Engineer: The target is a NIPSNAP family protein from Dickeya: MMSVFQLRTYTLKTAAAASQYAEIWYRHIESLKLFHIATHGVFRPQENDRQVVALVSYADGVDIQATTLAYMSSDAFHADMAGFEMAMIENVEETQLVALPASPLQ

The starting nanobody, numbered sequentially along its chain, is: EVQLLESGGGEVQPGGSLRLSCAASGFTFDKYMDSWYRQAPGKQREWVSHILQDGSTKYAESVKGRFTISRDNAKNTLYLQMSSLRAEDTAVYYCARFLFPPPTSRSVWGQGTLVTVKP

Backbone model:
Amino acid sequence: MMSVFQLRTYTLKTAAAASQYAEIWYRHIESLKLFHIATHGVFRPQENDRQVVALVSYADGVDIQATTLAYMSSDAFHADMAGFEMAMIENVEETQLVALPASPLQ
Amino acid sequence: EVQLLESGGGEVQPGGSLRLSCAASGFTFDKYMDSWYRQAPGKQREWVSHILQDGSTKYAESVKGRFTISRDNAKNTLYLQMSSLRAEDTAVYYCARFLFPPPTSRSVWGQGTLVTVKP
């Protein structure tokens, strides 16, 4: 059984919105646990101040789209996003990853 | 490409009712969630309600029991039936569709329709 990793790149309409959303990720780390989603890192690209990047993982066999929908429709998500303008999230690029056998992160 | 257009806003007395419509044009290929948001003057845009493709709904506590979200798939139109309106419901109402097609998730927003509940 292998975790499925996902690199999530959020592009915000402004640098200020990206800074706000980066702070929301402190709350997302905890709320995602309710959906059995582990956060392995949250980052700011050094050369793009409109982005936030998160590396997460899901249990093997999980329907990621269904899980994302369930999370975004949850009370926990709405609480995390209180005070944040959702329209400022321009897009979310999602790269699914499988760890190589020698990878330290499995 | 999905485009959304709200209509049905207007002025109403406290206790009154309005039905908002959101006509969607274009095709949606994957999973999506339809939502209503609102923004009162000088405030941040806040979530009001959503409806999933399976018909399940959820509401913000402030509107629960007074607002009903629905969707007519044949007309590709989202509705918000608002009842027992209060002054605090005065806002520009926006519909949104959240799209989850791999490898990129995104949202589409309408331009908004104004609802004014007179004091």

Analyst: All structures here, and all verdicts on whether binding rises, falls or holds, are computed rather than measured.

Engineer: The first round is L52Y in the binder's CDR2, where leucine rests against target S73. How is binding affected?

Analyst: Negatively, and by a large predicted margin. The variant has no reliably modelled pose, so its contacts are unknown. A tyrosine ring may be too bulky this close to the target helix. The starting design remains our reference, the best so far.

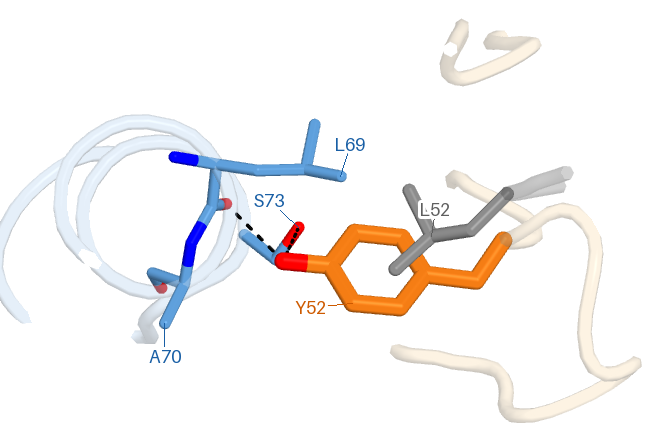
L52Y beside target L69, A70 and S73, with the old side chain gray, the new one orange and target residues blue. Only one of the repeated predictions is pictured each time, with dashes for its possible hydrogen bonds; only those that persist from model to model count as bonds in the text.

Engineer: Binder H50, also in CDR2, touches the same serine. Is binding stronger or weaker with H50Q?

Analyst: Weaker, in the prediction. Glutamine keeps the contact with target S73 and adds a hydrogen bond to target H78, while binder K58 replaces M33 against the serine. Those contacts don't explain the decline, though the flat histidine ring may fit better than a flexible amide.

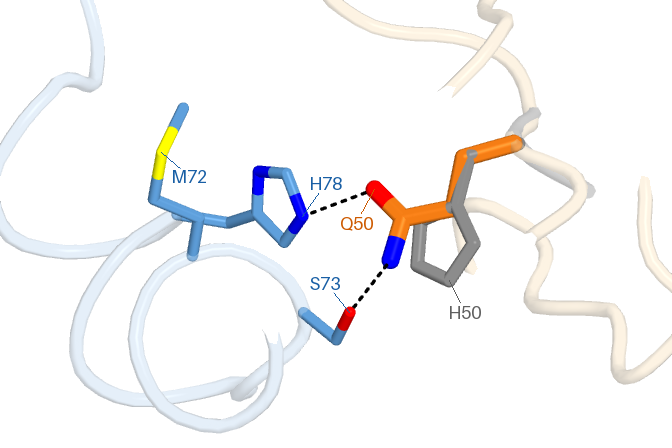
H50Q with target M72, S73 and H78.

Engineer: Back to the leucine that meets target S73. L52F: keep or toss?

Analyst: Toss; predicted binding is far worse, again with no dependable pose. Phenylalanine lacks tyrosine's hydroxyl and still fares badly, which points to the aromatic ring they share as the likely problem.

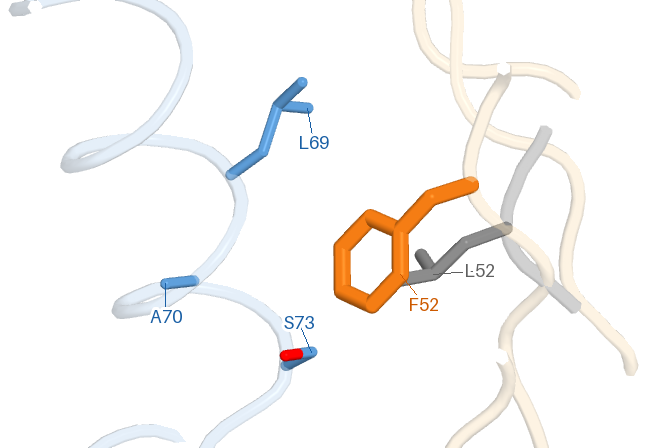
L52F with target L69, A70 and S73.

Engineer: In CDR1, M33 lies against target L69, M72 and S73. If M33I were built, would it beat the reference?

Analyst: Probably not; they're predicted to be about even. Isoleucine still reaches target L69 and M72 but not S73, and binder P102 loses its contact with target Q65. A shorter hydrophobic side chain seems sufficient for these nonpolar neighbours. The reference keeps methionine.

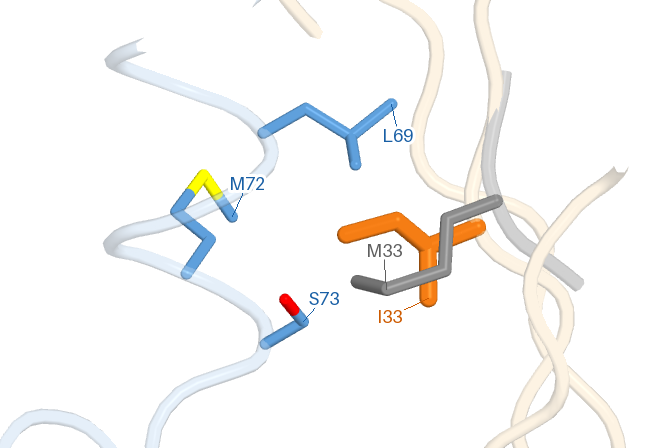
M33I with target L69, M72 and S73.

Engineer: K58 in CDR2 forms a salt bridge with target D75. What does the substitution K58N do to binding?

Analyst: It's predicted to weaken it. Asparagine hydrogen-bonds to target D75 and the backbone of S73. Binder K31 replaces M33 against target L69, and binder P102 comes off target Q65. The neutral hydrogen bonds probably don't make up for the lost charge pair.

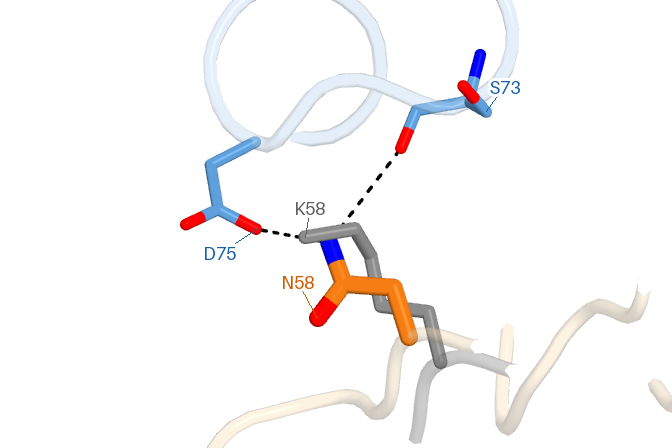
K58N with target S73 and D75.

Engineer: H50R puts arginine where the binder's histidine touches target S73. Stronger or weaker?

Analyst: Much weaker, as computed. No trustworthy pose emerges, so I can only infer that a long, charged side chain is hard to accommodate here.

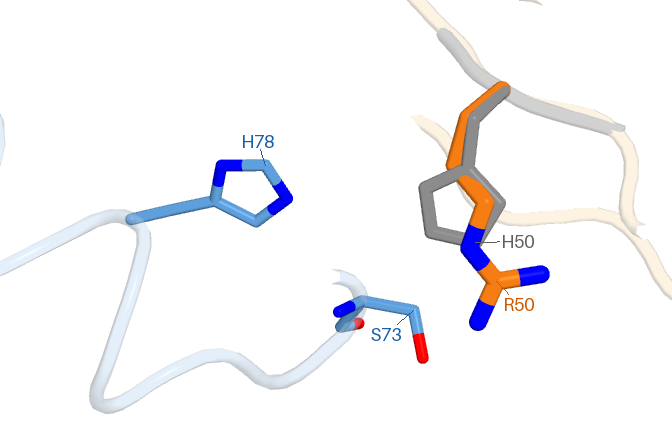
H50R, overlaid on the reference pose, with target S73 and H78.

Engineer: In CDR3, P102 sits against target Q65. For binding, do we keep or toss P102N?

Analyst: Toss; modelled binding worsens. Asparagine gives up that contact and only grazes target E94 and Q96. Proline also restricts the backbone, so it may help hold this part of the loop in shape.

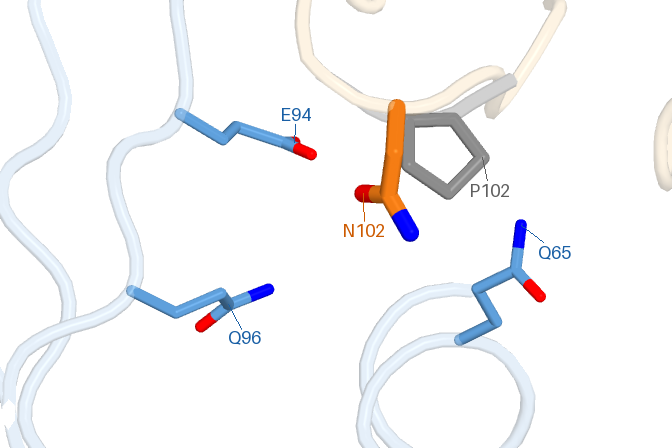
P102N with target Q65, E94 and Q96.

Engineer: T104, in the same loop, contacts N91 on a target strand. Would a T104S variant outdo the reference?

Analyst: Probably not; expected binding is about the same. Serine lies against target E93 instead. It retains the hydroxyl, and threonine's extra methyl appears to matter little. With no gain, threonine stays.

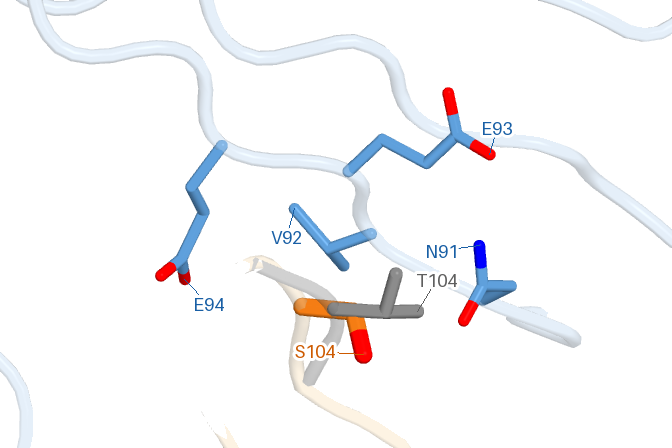
T104S with target N91, V92, E93 and E94.

Engineer: H50F swaps the binder histidine beside target S73 for a nonpolar ring. How does binding respond?

Analyst: Very negatively, the prediction says, and the binder can't be placed with confidence. A ring alone evidently isn't enough. Since glutamine and arginine also fall short, the site may need histidine's combination of compact shape and polarity.

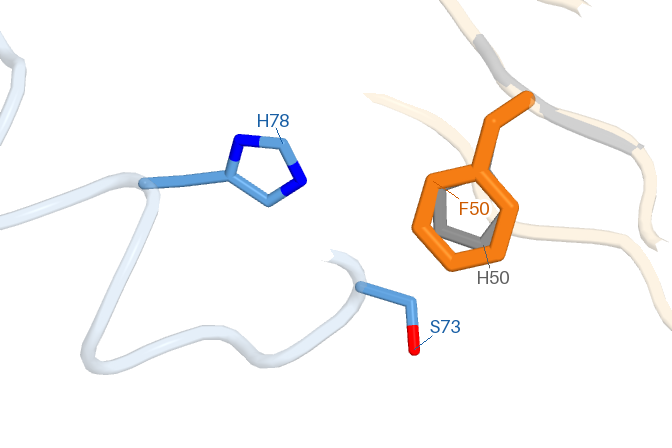
H50F, overlaid on the reference pose, with target S73 and H78.

Engineer: The backbone of P103 in CDR3 hydrogen-bonds to the backbone of target E94. Which word fits P103G, stronger or weaker?

Analyst: Stronger, by prediction, so this becomes the reference. Glycine preserves the backbone bond. Binder T104 trades its packing against target N91 for hydrogen bonds to that residue and the backbone of target V92. Binder K31 gains a salt bridge with target D63, while it and binder P102 ease off target Q65. Glycine's freedom plausibly lets the loop settle better along the target strand.

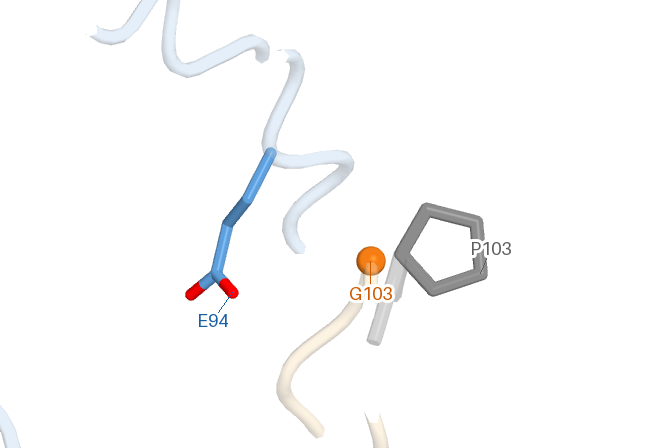
P103G with target E94.

Engineer: Binder P102 now only brushes target Q65. Adding P102G: keep or toss?

Analyst: Toss; computed binding drops. Glycine skims target Q65 and E94, and binder T104 loses both new hydrogen bonds. Two glycines in a row may leave the loop too loose. Together with P102N, this suggests that proline's stiffness is useful at 102, even though its neighbour does better without it.

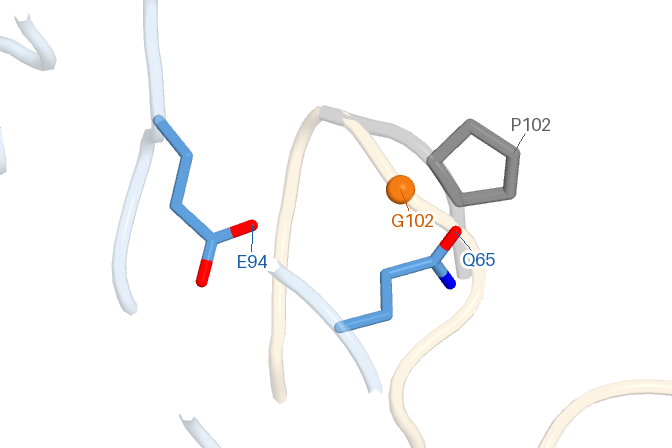
P102G with target Q65 and E94.

Engineer: F100 in CDR3 covers target T68, L69 and M72, and its backbone hydrogen-bonds to target Q65. If built, would F100W bind better than the reference?

Analyst: Probably not; it's predicted to fall short. Tryptophan retains target L69 and M72 but loses T68 and the hydrogen bond. Binder K31 exchanges its salt bridge for contact with target Q65, and binder M33 and R45 lose packing against target S73 and E85, respectively. The larger ring probably shifts how the binder sits on the helix.

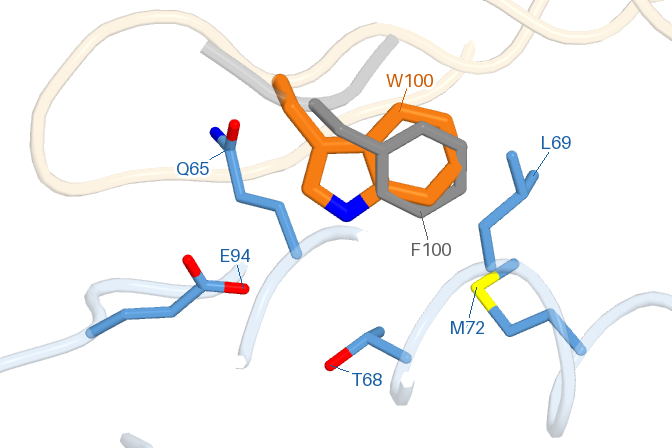
F100W with target Q65, T68, L69, M72 and E94.

Engineer: S107 in CDR3 makes only glancing contact with target I89. How does S107F affect binding?

Analyst: Positively, with a large predicted gain. Phenylalanine settles against target M72 and M86, whose flexible, sulfur-containing side chains suit an aromatic ring. It likely covers a hydrophobic patch that serine can't reach. Elsewhere, binder K31 gains contact with target Q65 and A66, and binder Q44 with target E85. Binder M33 leaves target L69 and S73, and binder F98 leaves target M86. The reference now carries P103G and S107F.

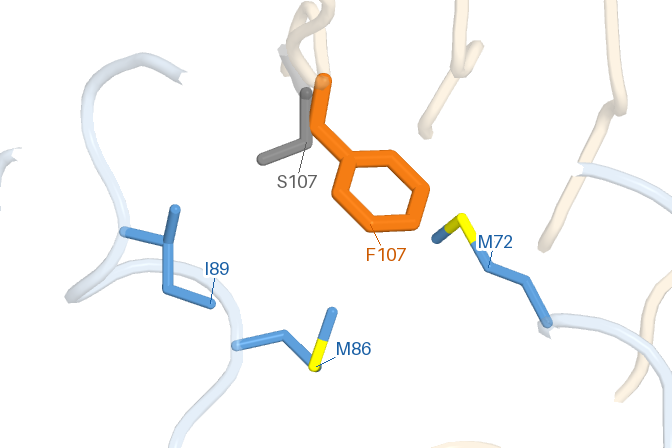
S107F with target M72, M86 and I89.

Engineer: F29 in CDR1 has no consistent contact with the target. Does F29S bind more strongly or more weakly?

Analyst: Far more weakly, as modelled. Serine makes no lasting contact either, yet binder K31, M33 and Q44 lose their hold on target A66, M72 and E85, respectively. The effect looks indirect: this phenylalanine commonly tucks into a nanobody's core, and here it may brace CDR1.

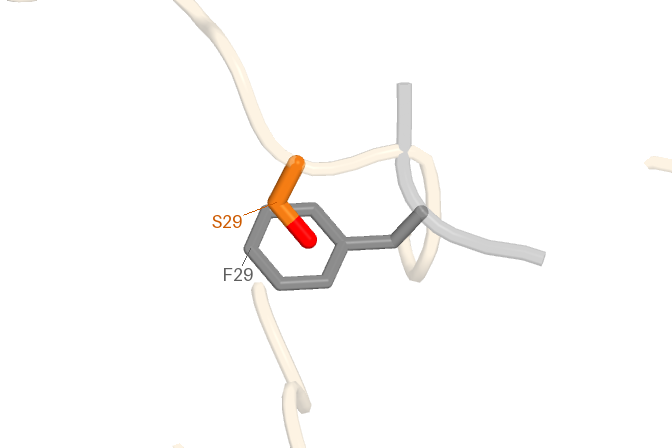
F29S, with no target residue close enough to be drawn.

Engineer: Next door, binder D30 just grazes target Q65. Is D30S one to keep or toss?

Analyst: Either; predicted binding is essentially unaffected. Serine has no stable target contact, and the aspartate seems to contribute little at the interface. The reference stays as it is.

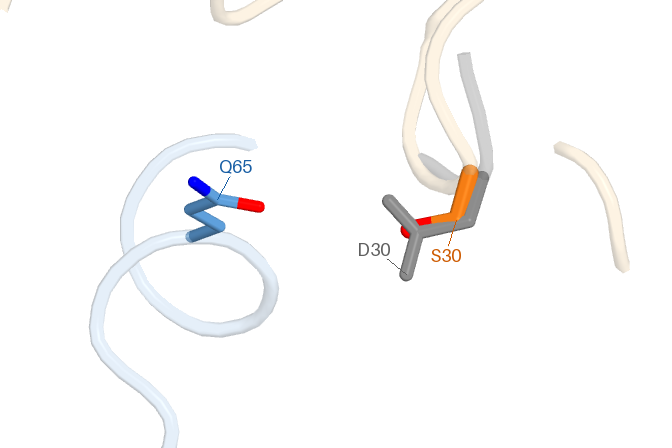
D30S with target Q65.

Engineer: F98 in CDR3 presses against target L69 and M72. Would the substitution F98V beat the reference?

Analyst: Probably not; it's expected to bind less well. Valine still touches both residues, while binder M33 regains target S73 and binder R45 loses target A87. The smaller side chain presumably fills the space less completely, even with the same partners.

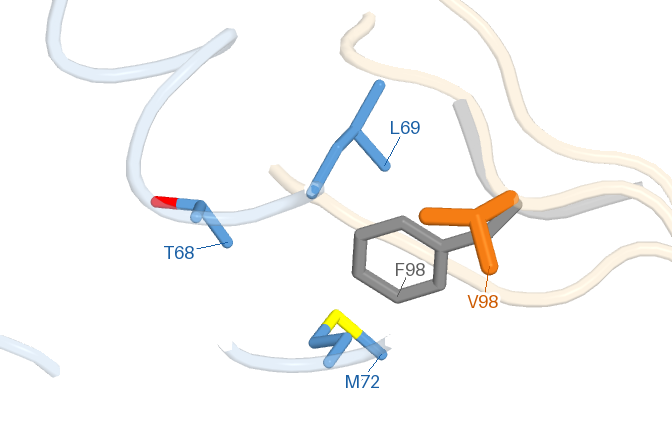
F98V with target T68, L69 and M72.

Engineer: K31 in CDR1 forms a salt bridge with target D63 and lies along target Q65 and A66. What is the effect of K31S?

Analyst: Strongly negative, in the prediction. Serine loses the salt bridge and scarcely reaches target Q65. Binder M33 moves from target M72 to L69, binder K58 picks up target S73, and binder Q44 and R45 lose target E85 and A87, respectively. Lysine's charge and reach probably both help, though this substitution can't separate them.

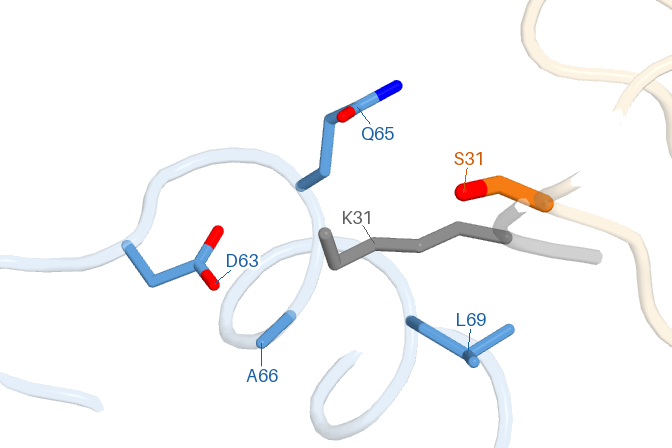
K31S with target D63, Q65, A66 and L69.

Engineer: F98N puts an amide where the binder's ring meets target L69 and M72. Stronger or weaker?

Analyst: Far weaker, by computation. Asparagine only brushes target M72. Binder M33 gains target L69, but binder R45 loses target A87 and binder F100 stops packing against target Q65. With valine worse and asparagine much worse, this position appears to need both bulk and hydrophobicity.

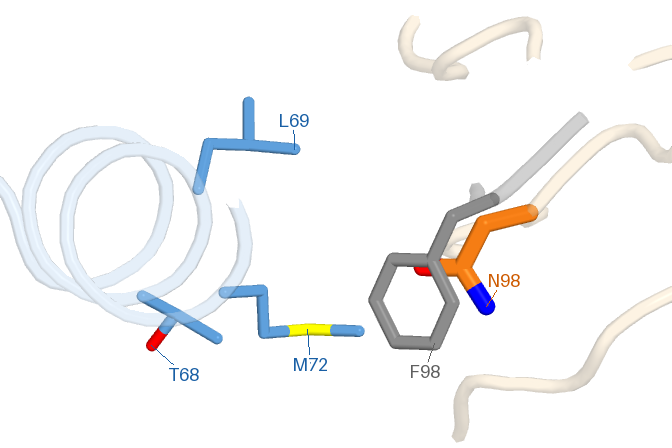
F98N with target T68, L69 and M72.

Engineer: Which design comes out best overall?

Analyst: The one carrying P103G and S107F, which has a confidently modelled interface and is predicted to bind far better than the start: EVQLLESGGGEVQPGGSLRLSCAASGFTFDKYMDSWYRQAPGKQREWVSHILQDGSTKYAESVKGRFTISRDNAKNTLYLQMSSLRAEDTAVYYCARFLFPPGTSRFVWGQGTLVTVKP

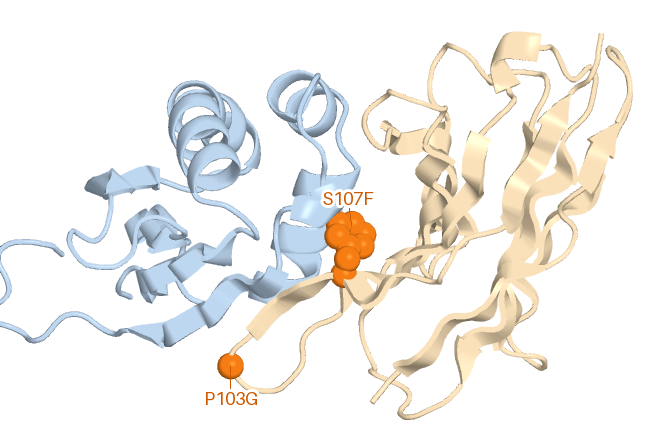
The whole final complex, with the target pale blue, the binder pale orange and the changed positions, P103G and S107F, as orange spheres.

Engineer: So what does this target want from a binder?

Analyst: The predictions favor hydrophobic cover for its helical surface around L69, M72 and M86. Binder phenylalanines at 98, 100 and 107 supply it, joined by methionine or isoleucine at 33. Framework Y37 and W109 also touch target M86, though neither is varied here.

Along the target strand, they favor backbone pairing of binder G103 with target E94 and binder S105 with target V92. That loop does best with proline at 102 and glycine at 103, while threonine and serine look comparable at 104 in the starting design. The target's acidic D63 and D75 are best met by the binder's lysines at 31 and 58, and target S73 by the original H50 and L52.

The predictions argue against aromatic rings at binder position 52, glutamine, arginine or phenylalanine at 50, tryptophan at 100, and smaller or polar side chains at 98. They also disfavor trading either lysine for a short neutral residue, or removing P102 or F29, which seem to shape the binding loops while making little or no contact themselves.